# Antibody Fv design against a NIPSNAP family containing protein

Target sequence: MKTIQLRTYTIVDGEFDAFLEWWKEWMPRVRAAAGFGIEFAYAVRESNQFVWAVSIEGDEAAFLELESTYMASEGRAEAFAGVPQRVAVSKVGFVEALA

Starting Fv, with its heavy chain (HC) and light chain (LC) each numbered sequentially: VH: QVQLVQSGAEVKKPGASVKLSCKASGFFFASSNISWVRQAPGQGLEWMGEIAIDLDATNYAQKFQGRVTITADTSTSTAYMELSSLRSEDTAVYYCARVKHIVVVVGGIIWYSYFDSWGQGTLVTVSS VL: DIQMTQSPSSLSASVGDKVTITCHASQGINNSLAWYQQKPGKAPKPLIYAASSLASGVPSRFSGGGSGADYTLTISSLQPEDFATYYCQQGYSDEFTFGQGTKVEIK

Predicted complex (target, then binder):
């Protein structure tokens, strides 16, 4: 069973390229090290949005437990250390894969 | 069981600031969005802003921009709202609420965002 | 921002009546509309999300409808516990807004 969480960010004006550089440097490896997969990641430049999805093999309870561990991890703390706020709006939700 | 328990009533003078707390239990606080909504006596509901806790990202209603600060402490599972330069028209009950995001991907991404759990409210009275 | 206008501002009805409350958005909101019930001295309680989906534990006499900019809340058979103020809320934009409320009084 795979649980998938969709993440949609509106990026602070003028910060889009810096956000993408930071994301590419950190998120794939920090998320993988914590036990998450990345289903996709898309930059939607016209609307200043970044849309991506993370997943685990397990149910929603397992996902939330792993997310709790990840949020407290040294890897995440390092990735966010000294990073200015580049996300203006964040919407996050679980989705069902149909294909 | 999801719970949001708010700090007690406050009485303030014009020009002061107030900082309210909202302690969460029964859900994973660190990856949640918490909004603050107020209601003046006999009036409707007014959204003030929210925090996406995992990113420490804040989004404020334009009316409150510059006067409101929303923060969160993940170690205590507590959200805070501070409102500065208080006036008598800021007399209201202030609620914290958990934001639920439901997403549908049908020809595009549509978010259905609403407040699924509310704190009990905190009365702030601003009088001279 | 998106302005939300409810109609009527108040109404009186008898137990068993069908009650309909409308909510108009200043633009289309793609069914990103919620309804709340608030009783005196209490926090609002979610009733409907996504225009027509019932929130957990909400009786089936409550229903939501509409699309685009115009939405309705219907109570098919009003009960004594349904006297309250009802609010709509759009979740479409990044600045959430509420209707001004509709007070339902039981005759």
């Amino acid at each position: 069973m795979k649980t998938i969480q969709l993440r949609t960010y509106t990026i602070v004006d003028g910060e889009f390229d810096a956000f993408l550089e930071w994301w590419k440097e950190w998120m794939p490896r920090v998320r993988a090290a914590a036990g998450f997969g990345i289903e996709f990641a898309y930059a939607v430049r016209e609307s200043n949005q970044f849309v991506w999805a993370v997943s685990i093999e397990g149910d929603e309870a397992a996902f939330l437990e792993l997310e709790s561990t990840y949020m407290a991890s040294e890897g995440r703390a390092e990735a966010f250390a000294g990073v200015p706020q580049r996300v203006a709006v964040s919407k996050v939700g679980f989705v069902e894969a149909l294909a | 069981q999801v719970q949001l328990v708010q700090s007690g009533a406050e009485v303030k003078k014009p020009g002061a600031s107030v900082k309210l707390s909202c302690k969460a239990s029964g859900f994973f606080f660190a990856s949640s969005n918490i909004s603050w909504v107020r209601q003046a006596p006999g009036q409707g509901l007014e959204w003030m802003g929210e925090i996406a806790i995992d990113l420490d990202a804040t989004n404020y209603a334009q009316k409150f921009q510059g006067r409101v600060t929303i923060t969160a402490d993940t170690s205590t599972s507590t959200a805070y709202m501070e409102l500065s330069s208080l006036r008598s028209e800021d007399t209201a009950v202030y609620y914290c609420a958990r934001v639920k995001h439901i997403v549908v991907v049908v020809g595009g991404i549509i978010w259905y965002s609403y407040f699924d759990s509310w704190g009990q409210g905190t009365l702030v009275t601003v009088s001279s | 921002d998106i302005q939300m206008t409810q109609s009527p501002s108040s109404l009186s009805a008898s137990v068993g009546d069908k009650v309909t409350i409308t909510c108009h958005a200043s633009q289309g909101i793609n069914n990103s509309l919620a309804w709340y019930q608030q009783k005196p001295g209490k926090a609002p309680k979610p009733l409907i999300y996504a225009a027509s989906s019932l929130a957990s534990g909400v009786p089936s006499r409550f229903s939501g409808g509409g699309s685009g900019a115009d939405y309705t809340l219907t109570i098919s058979s009003l009960q004594p516990e349904d006297f309250a103020t009802y609010y709509c809320q759009q979740g479409y934009s990044d600045e959430f807004t509420f209707g001004q409320g509709t007070k339902v009084e039981i005759k």

All structures and binding outcomes here were predicted by computation rather than measured.

## Round 1

For the variant with HC Leu55 to Asn, HC Ile109 to Leu and LC Asp94 to Tyr, predicted affinity declined sharply. The complex could not be modelled reliably. In the parent, here the starting design, HC Leu55 sat against target Tyr9, Phe80 and Val87, HC Ile109 met target Leu6, and LC Asp94 formed a salt bridge with target Lys91. The swaps put a polar group in a hydrophobic patch and removed a charge pair, either of which could have hurt.

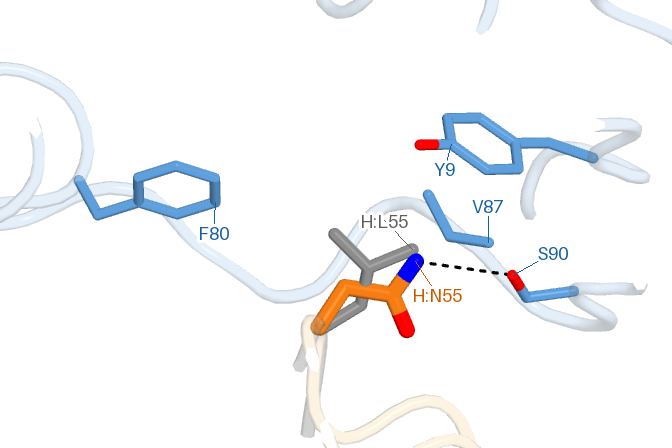
HC Leu55 to Asn near target Tyr9, Phe80 and Val87, with the old side chain gray, the new one orange and target residues blue. These views use one predicted model apiece and draw its polar contacts as dashes; the description keeps to bonds found in a majority of the models.

## Round 2

HC Leu55 to Gly with HC Trp111 to Ile was flagged for a large predicted affinity loss. No dependable pose emerged. HC Trp111, in CDR-H3, had covered target Leu6, Thr8 and Lys91 through Gly93. Both swaps shrank hydrophobic side chains, probably leaving target surface uncovered.

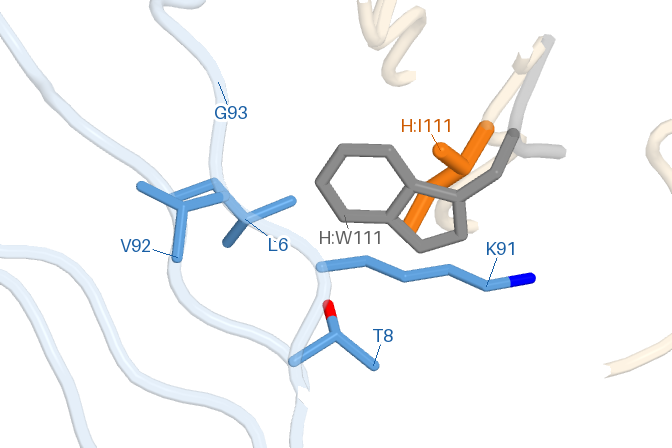
HC Trp111 to Ile beside target Leu6, Thr8 and Lys91 through Gly93.

## Round 3

Binding-wise, the variant with HC Asp54 to Asn and HC Asn59 to Asp was predicted to be badly impaired. Its placement was uncertain. In the parent's CDR-H2, Asp54 paired with target Arg7 and Asn59 rested on target Val89. The swaps likely cost a salt bridge while setting a charge against a nonpolar side chain.

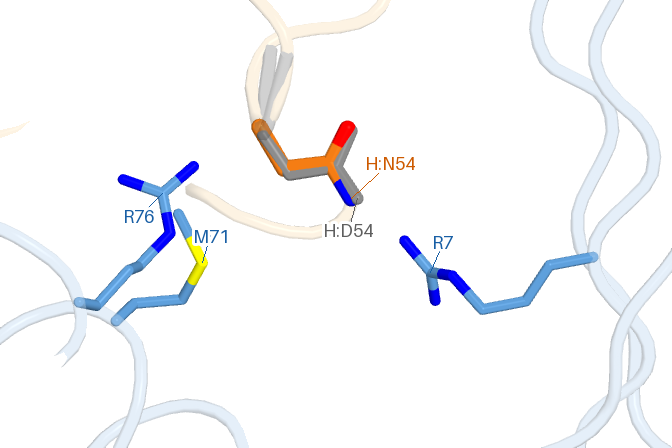
HC Asp54 to Asn near target Arg7, Met71 and Arg76.

## Round 4

HC Leu55 to Lys plus HC His101 to Val was expected to lower affinity greatly. There was no trustworthy pose to inspect. Lysine would bring a positive charge into the hydrophobic patch, near target Arg7, and valine might not reach target Lys91 as HC His101 had.

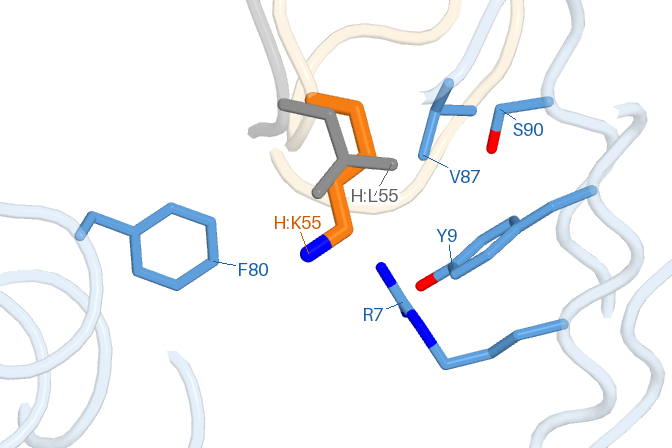
HC Leu55 to Lys near target Arg7, Tyr9, Phe80 and Val87.

## Round 5

Given HC Ala52 to Thr and HC Ala57 to Leu, the Fv was predicted to bind far worse. HC Leu57 extended the alanine's contact with target Val87 to Ala88 and Val89, while HC position 52 still only grazed target Ser90. However, HC Leu55 lost target Phe80 and Val87, and HC Asn33 lost its hydrogen bond to the backbone of target Ser90. The added bulk may have shifted CDR-H2 out of its seat.

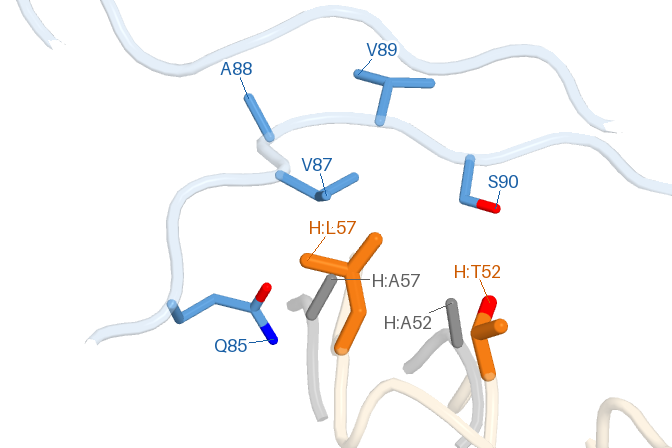
HC Ala57 to Leu and HC Ala52 to Thr along target Val87 through Ser90.

## Round 6

The variant with HC Asn33 to Leu, HC His101 to Phe and HC Ser113 to Tyr probably bound much less strongly, according to the model. It had no reliable pose. Leucine's side chain could not replace the hydrogen bond from HC Asn33 to target Ser90, and the new rings may have crowded target Lys91.

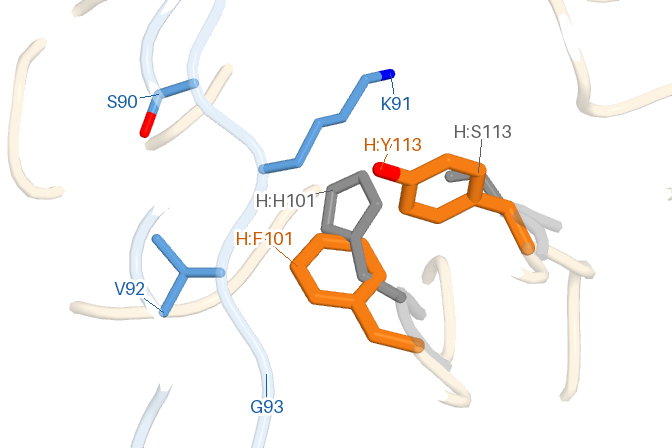
HC His101 to Phe and HC Ser113 to Tyr near target Ser90 through Gly93.

## Round 7

For the variant with HC Asp54 to Asn, HC Leu55 to Asp and HC Ser113 to Gly, computed affinity fell steeply. The pose was again unresolved. The negative charge effectively moved from beside target Arg7 into the hydrophobic patch, where shedding its water would be costly. HC Ser113 had only brushed target Lys91.

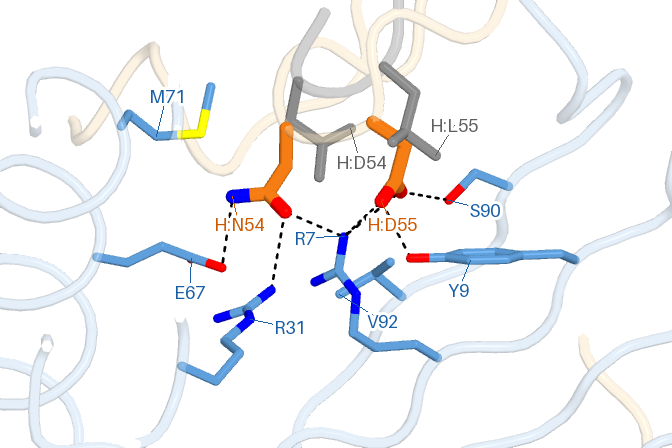
HC Leu55 to Asp and HC Asp54 to Asn near target Arg7, Tyr9, Arg31 and Met71.

## Round 8

LC Tyr92 to Trp with LC Asp94 to Phe drew a flag for a major predicted affinity loss. No convincing complex was obtained. In CDR-L3, Tyr92 had made little contact with target Lys91, whereas Asp94 had paired with its charge, making the missing acid the likelier cause.

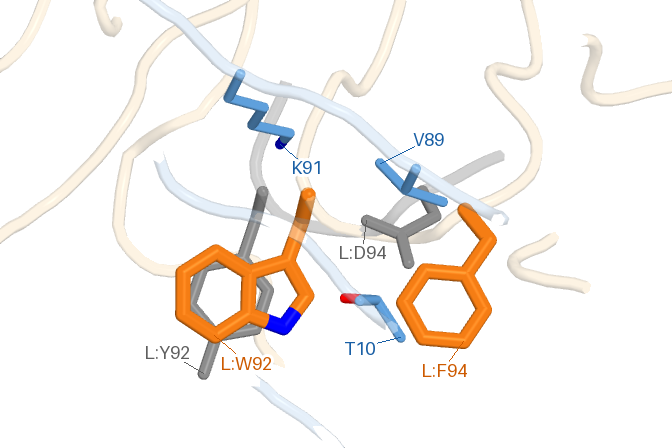
LC Asp94 to Phe and LC Tyr92 to Trp near target Thr10, Val89 and Lys91.

## Round 9

In modelled binding, the variant with HC Asp54 to Glu and HC Asn59 to Trp was improved, and it became the parent. HC Glu54 kept the salt bridge to target Arg7, the packing on Met71 and the backbone hydrogen bond to Arg76, and its longer side chain also paired with target Arg31. HC Trp59 spread from target Val89 onto Ser90. Together these gains apparently outweighed the like charge of nearby target Glu67 and the lost contact between HC Trp111 and target Leu6.

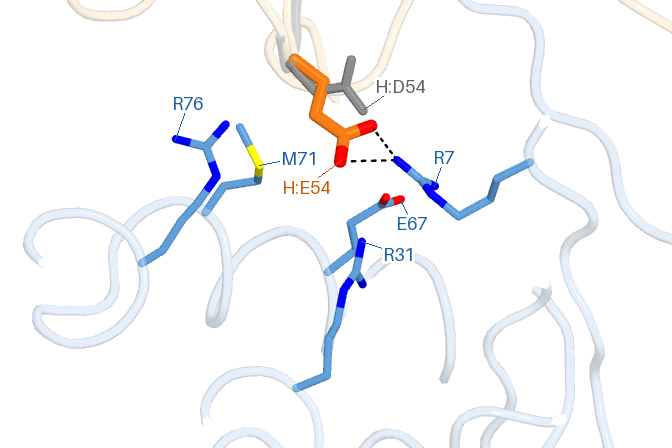
HC Asp54 to Glu among target Arg7, Arg31, Glu67, Met71 and Arg76.

## Round 10

HC Asn33 to Leu plus HC Ala57 to Phe was expected to cut affinity heavily. The model could not place this variant with confidence. The swaps echoed rounds 5 and 6, removing a hydrogen-bonding side chain at target Ser90 and adding bulk beside target Val87.

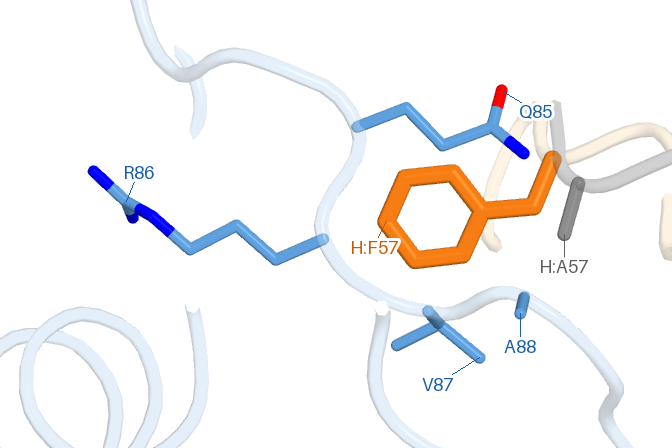
HC Ala57 to Phe beside target Gln85 through Ala88.

## Round 11

Given HC Leu55 to Met, LC Ser93 to Glu and LC Asp94 to Gln, the Fv was predicted to bind worse. HC Met55 retained the leucine's hydrophobic contacts and added target Ser90. LC Gln94 still lay against target Val89 but lost the salt bridge to Lys91, which LC Glu93 hardly reached. That missing charge pair was the most plausible cause, and the round 9 parent stayed.

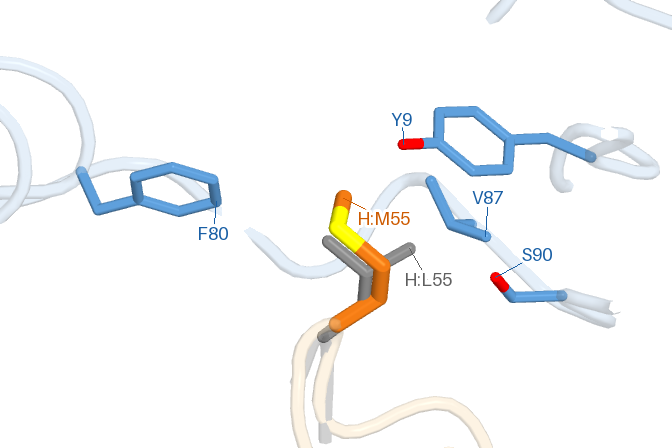
HC Leu55 to Met against target Tyr9, Phe80, Val87 and Ser90.

## Round 12

The variant with HC Ser31 to Gly and HC Ile109 to Asn probably bound more strongly, by prediction, and became the parent. HC Gly31 gave up the serine's hydrogen bond and packing with target Glu67. HC Asn109 only skimmed target Thr8, Gln49 and Val51, where isoleucine had pressed against Leu6 and Val51. The contacts did not explain the gain.

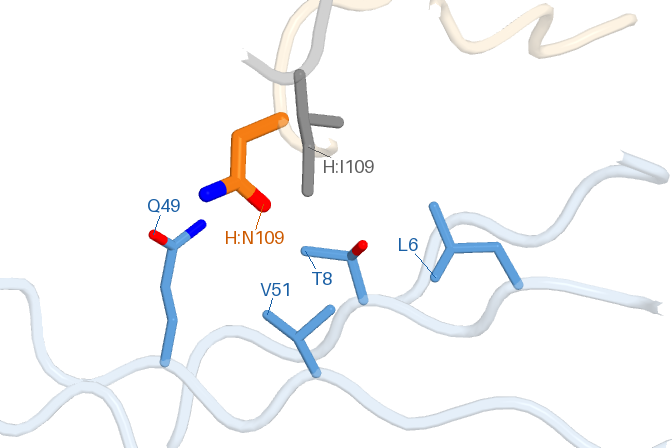
HC Ile109 to Asn near target Leu6, Thr8, Gln49 and Val51.

## Round 13

For the variant with HC His101 to Tyr, HC Val103 to Phe and HC Trp111 to Thr, predicted affinity improved, and the swaps were carried forward. HC Phe103 expanded from the valine's contact with target Leu6 to cover Thr8, Lys91, Val92, Gly93 and Val95 as well. HC Thr111 made no lasting contact, and HC Tyr101 stayed on target Lys91. The phenylalanine seemed to take over the tryptophan's role, a replacement that round 2 had lacked.

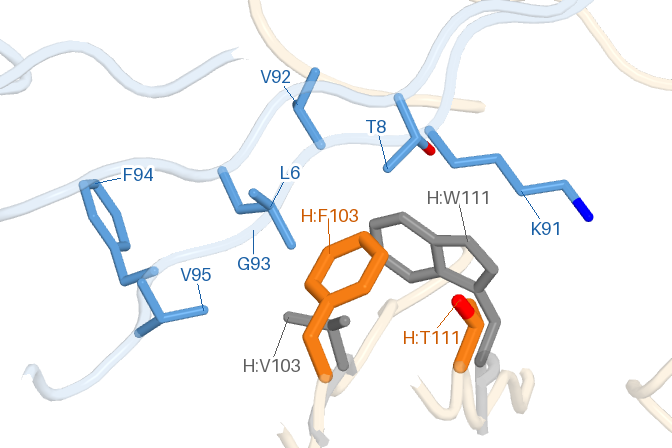
HC Val103 to Phe and HC Trp111 to Thr over target Leu6, Thr8 and Lys91 through Val95.

## Round 14

HC Ala57 to Gly with HC Tyr101 to His was flagged for a large drop in predicted affinity. HC His101 still lay against target Lys91, and HC Gly57 lost only a faint contact with target Ala88. Such small contact changes did not account for the drop, though glycine may have loosened CDR-H2.

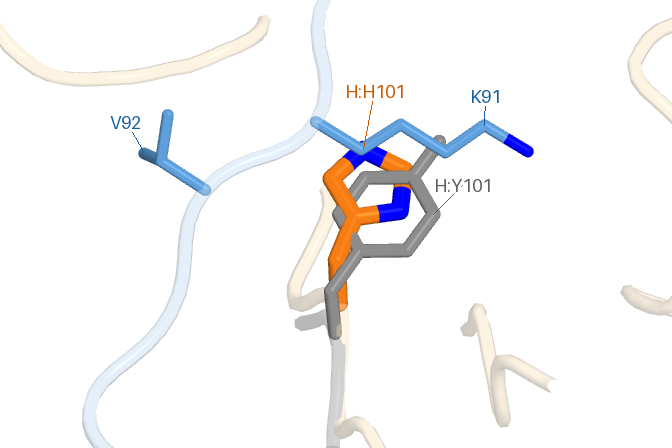
HC Tyr101 to His beside target Lys91 and Val92.

## Round 15

With HC Ala30 to Gly and LC Asp94 to Phe, modelled binding was severely impaired. No pose could be trusted. The swaps removed a methyl group that had rested on target Met71 and the acid that had paired with target Lys91, and both may have mattered.

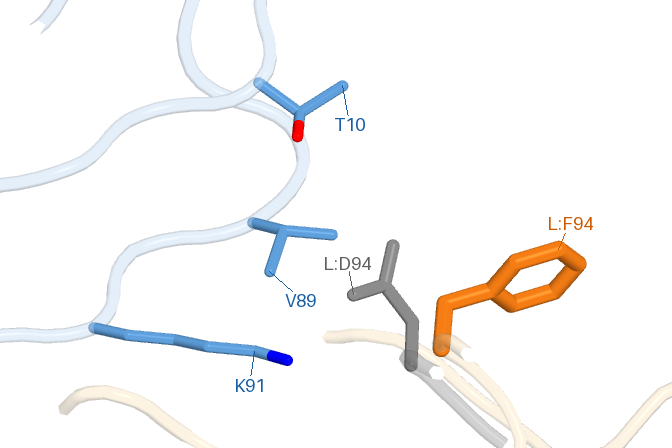
LC Asp94 to Phe, laid onto the earlier design's pose, near target Thr10, Val89 and Lys91.

## Round 16

LC Ser93 to Gly plus LC Asp94 to Tyr was expected to lower affinity substantially. LC position 93 remained at the fringe of target Lys91. LC Tyr94 met target Thr10 but lost both the Val89 contact and the Lys91 salt bridge, again suggesting that a ring could not stand in for the acid.

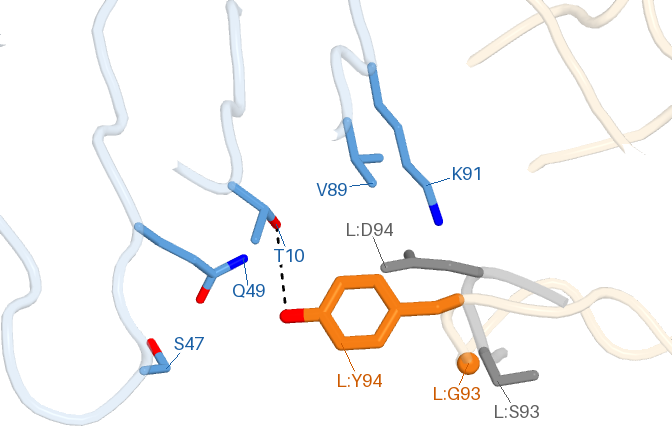
LC Asp94 to Tyr and LC Ser93 to Gly near target Thr10, Val89 and Lys91.

## Final design

The best design came from round 13 and carried the HC swaps of rounds 9, 12 and 13: VH: QVQLVQSGAEVKKPGASVKLSCKASGFFFAGSNISWVRQAPGQGLEWMGEIAIELDATWYAQKFQGRVTITADTSTSTAYMELSSLRSEDTAVYYCARVKYIFVVVGGNITYSYFDSWGQGTLVTVSS VL: DIQMTQSPSSLSASVGDKVTITCHASQGINNSLAWYQQKPGKAPKPLIYAASSLASGVPSRFSGGGSGADYTLTISSLQPEDFATYYCQQGYSDEFTFGQGTKVEIK

Its interface was modelled with confidence, and its predicted binding was far better than that of the starting Fv.

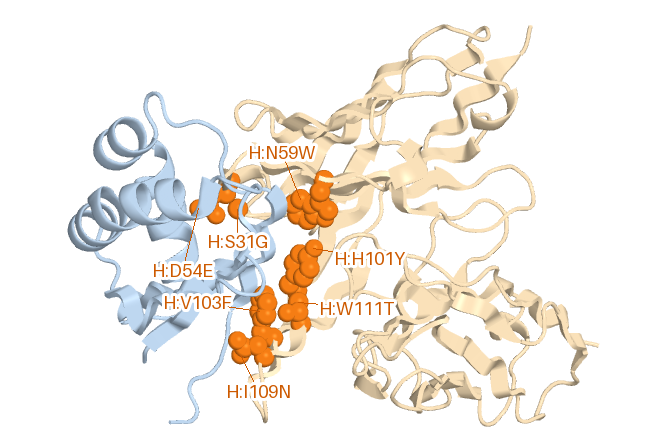
The final complex, with the target pale blue, the binder pale orange and side chains that differ from the start as orange spheres.

## What the target wanted

Because swaps were always tested in groups, preferences at single positions remained inferences. The predictions favored acids facing the target's basic residues: HC Glu54 for Arg7 and Arg31, and LC Asp94 for Lys91. Every variant that neutralized either position fared worse.

They also favored hydrophobic cover, with HC Leu55 in the patch formed by target Tyr9, Phe80 and Val87, and a CDR-H3 aromatic on the strands around target Leu6, Thr8 and Val92. HC Phe103 supplied that ring in the final design, alongside HC Tyr101 on target Lys91 and HC Trp59 on target Val89. HC Phe28 and Ala30 rested on the target helix at Met71, and HC Asn33 hydrogen-bonded to the backbone of target Ser90.

The predictions argued against polar or charged residues or glycine at HC 55, leucine at HC 33, either bulk or glycine at HC 57, and removing the CDR-H3 aromatic without another to take its place.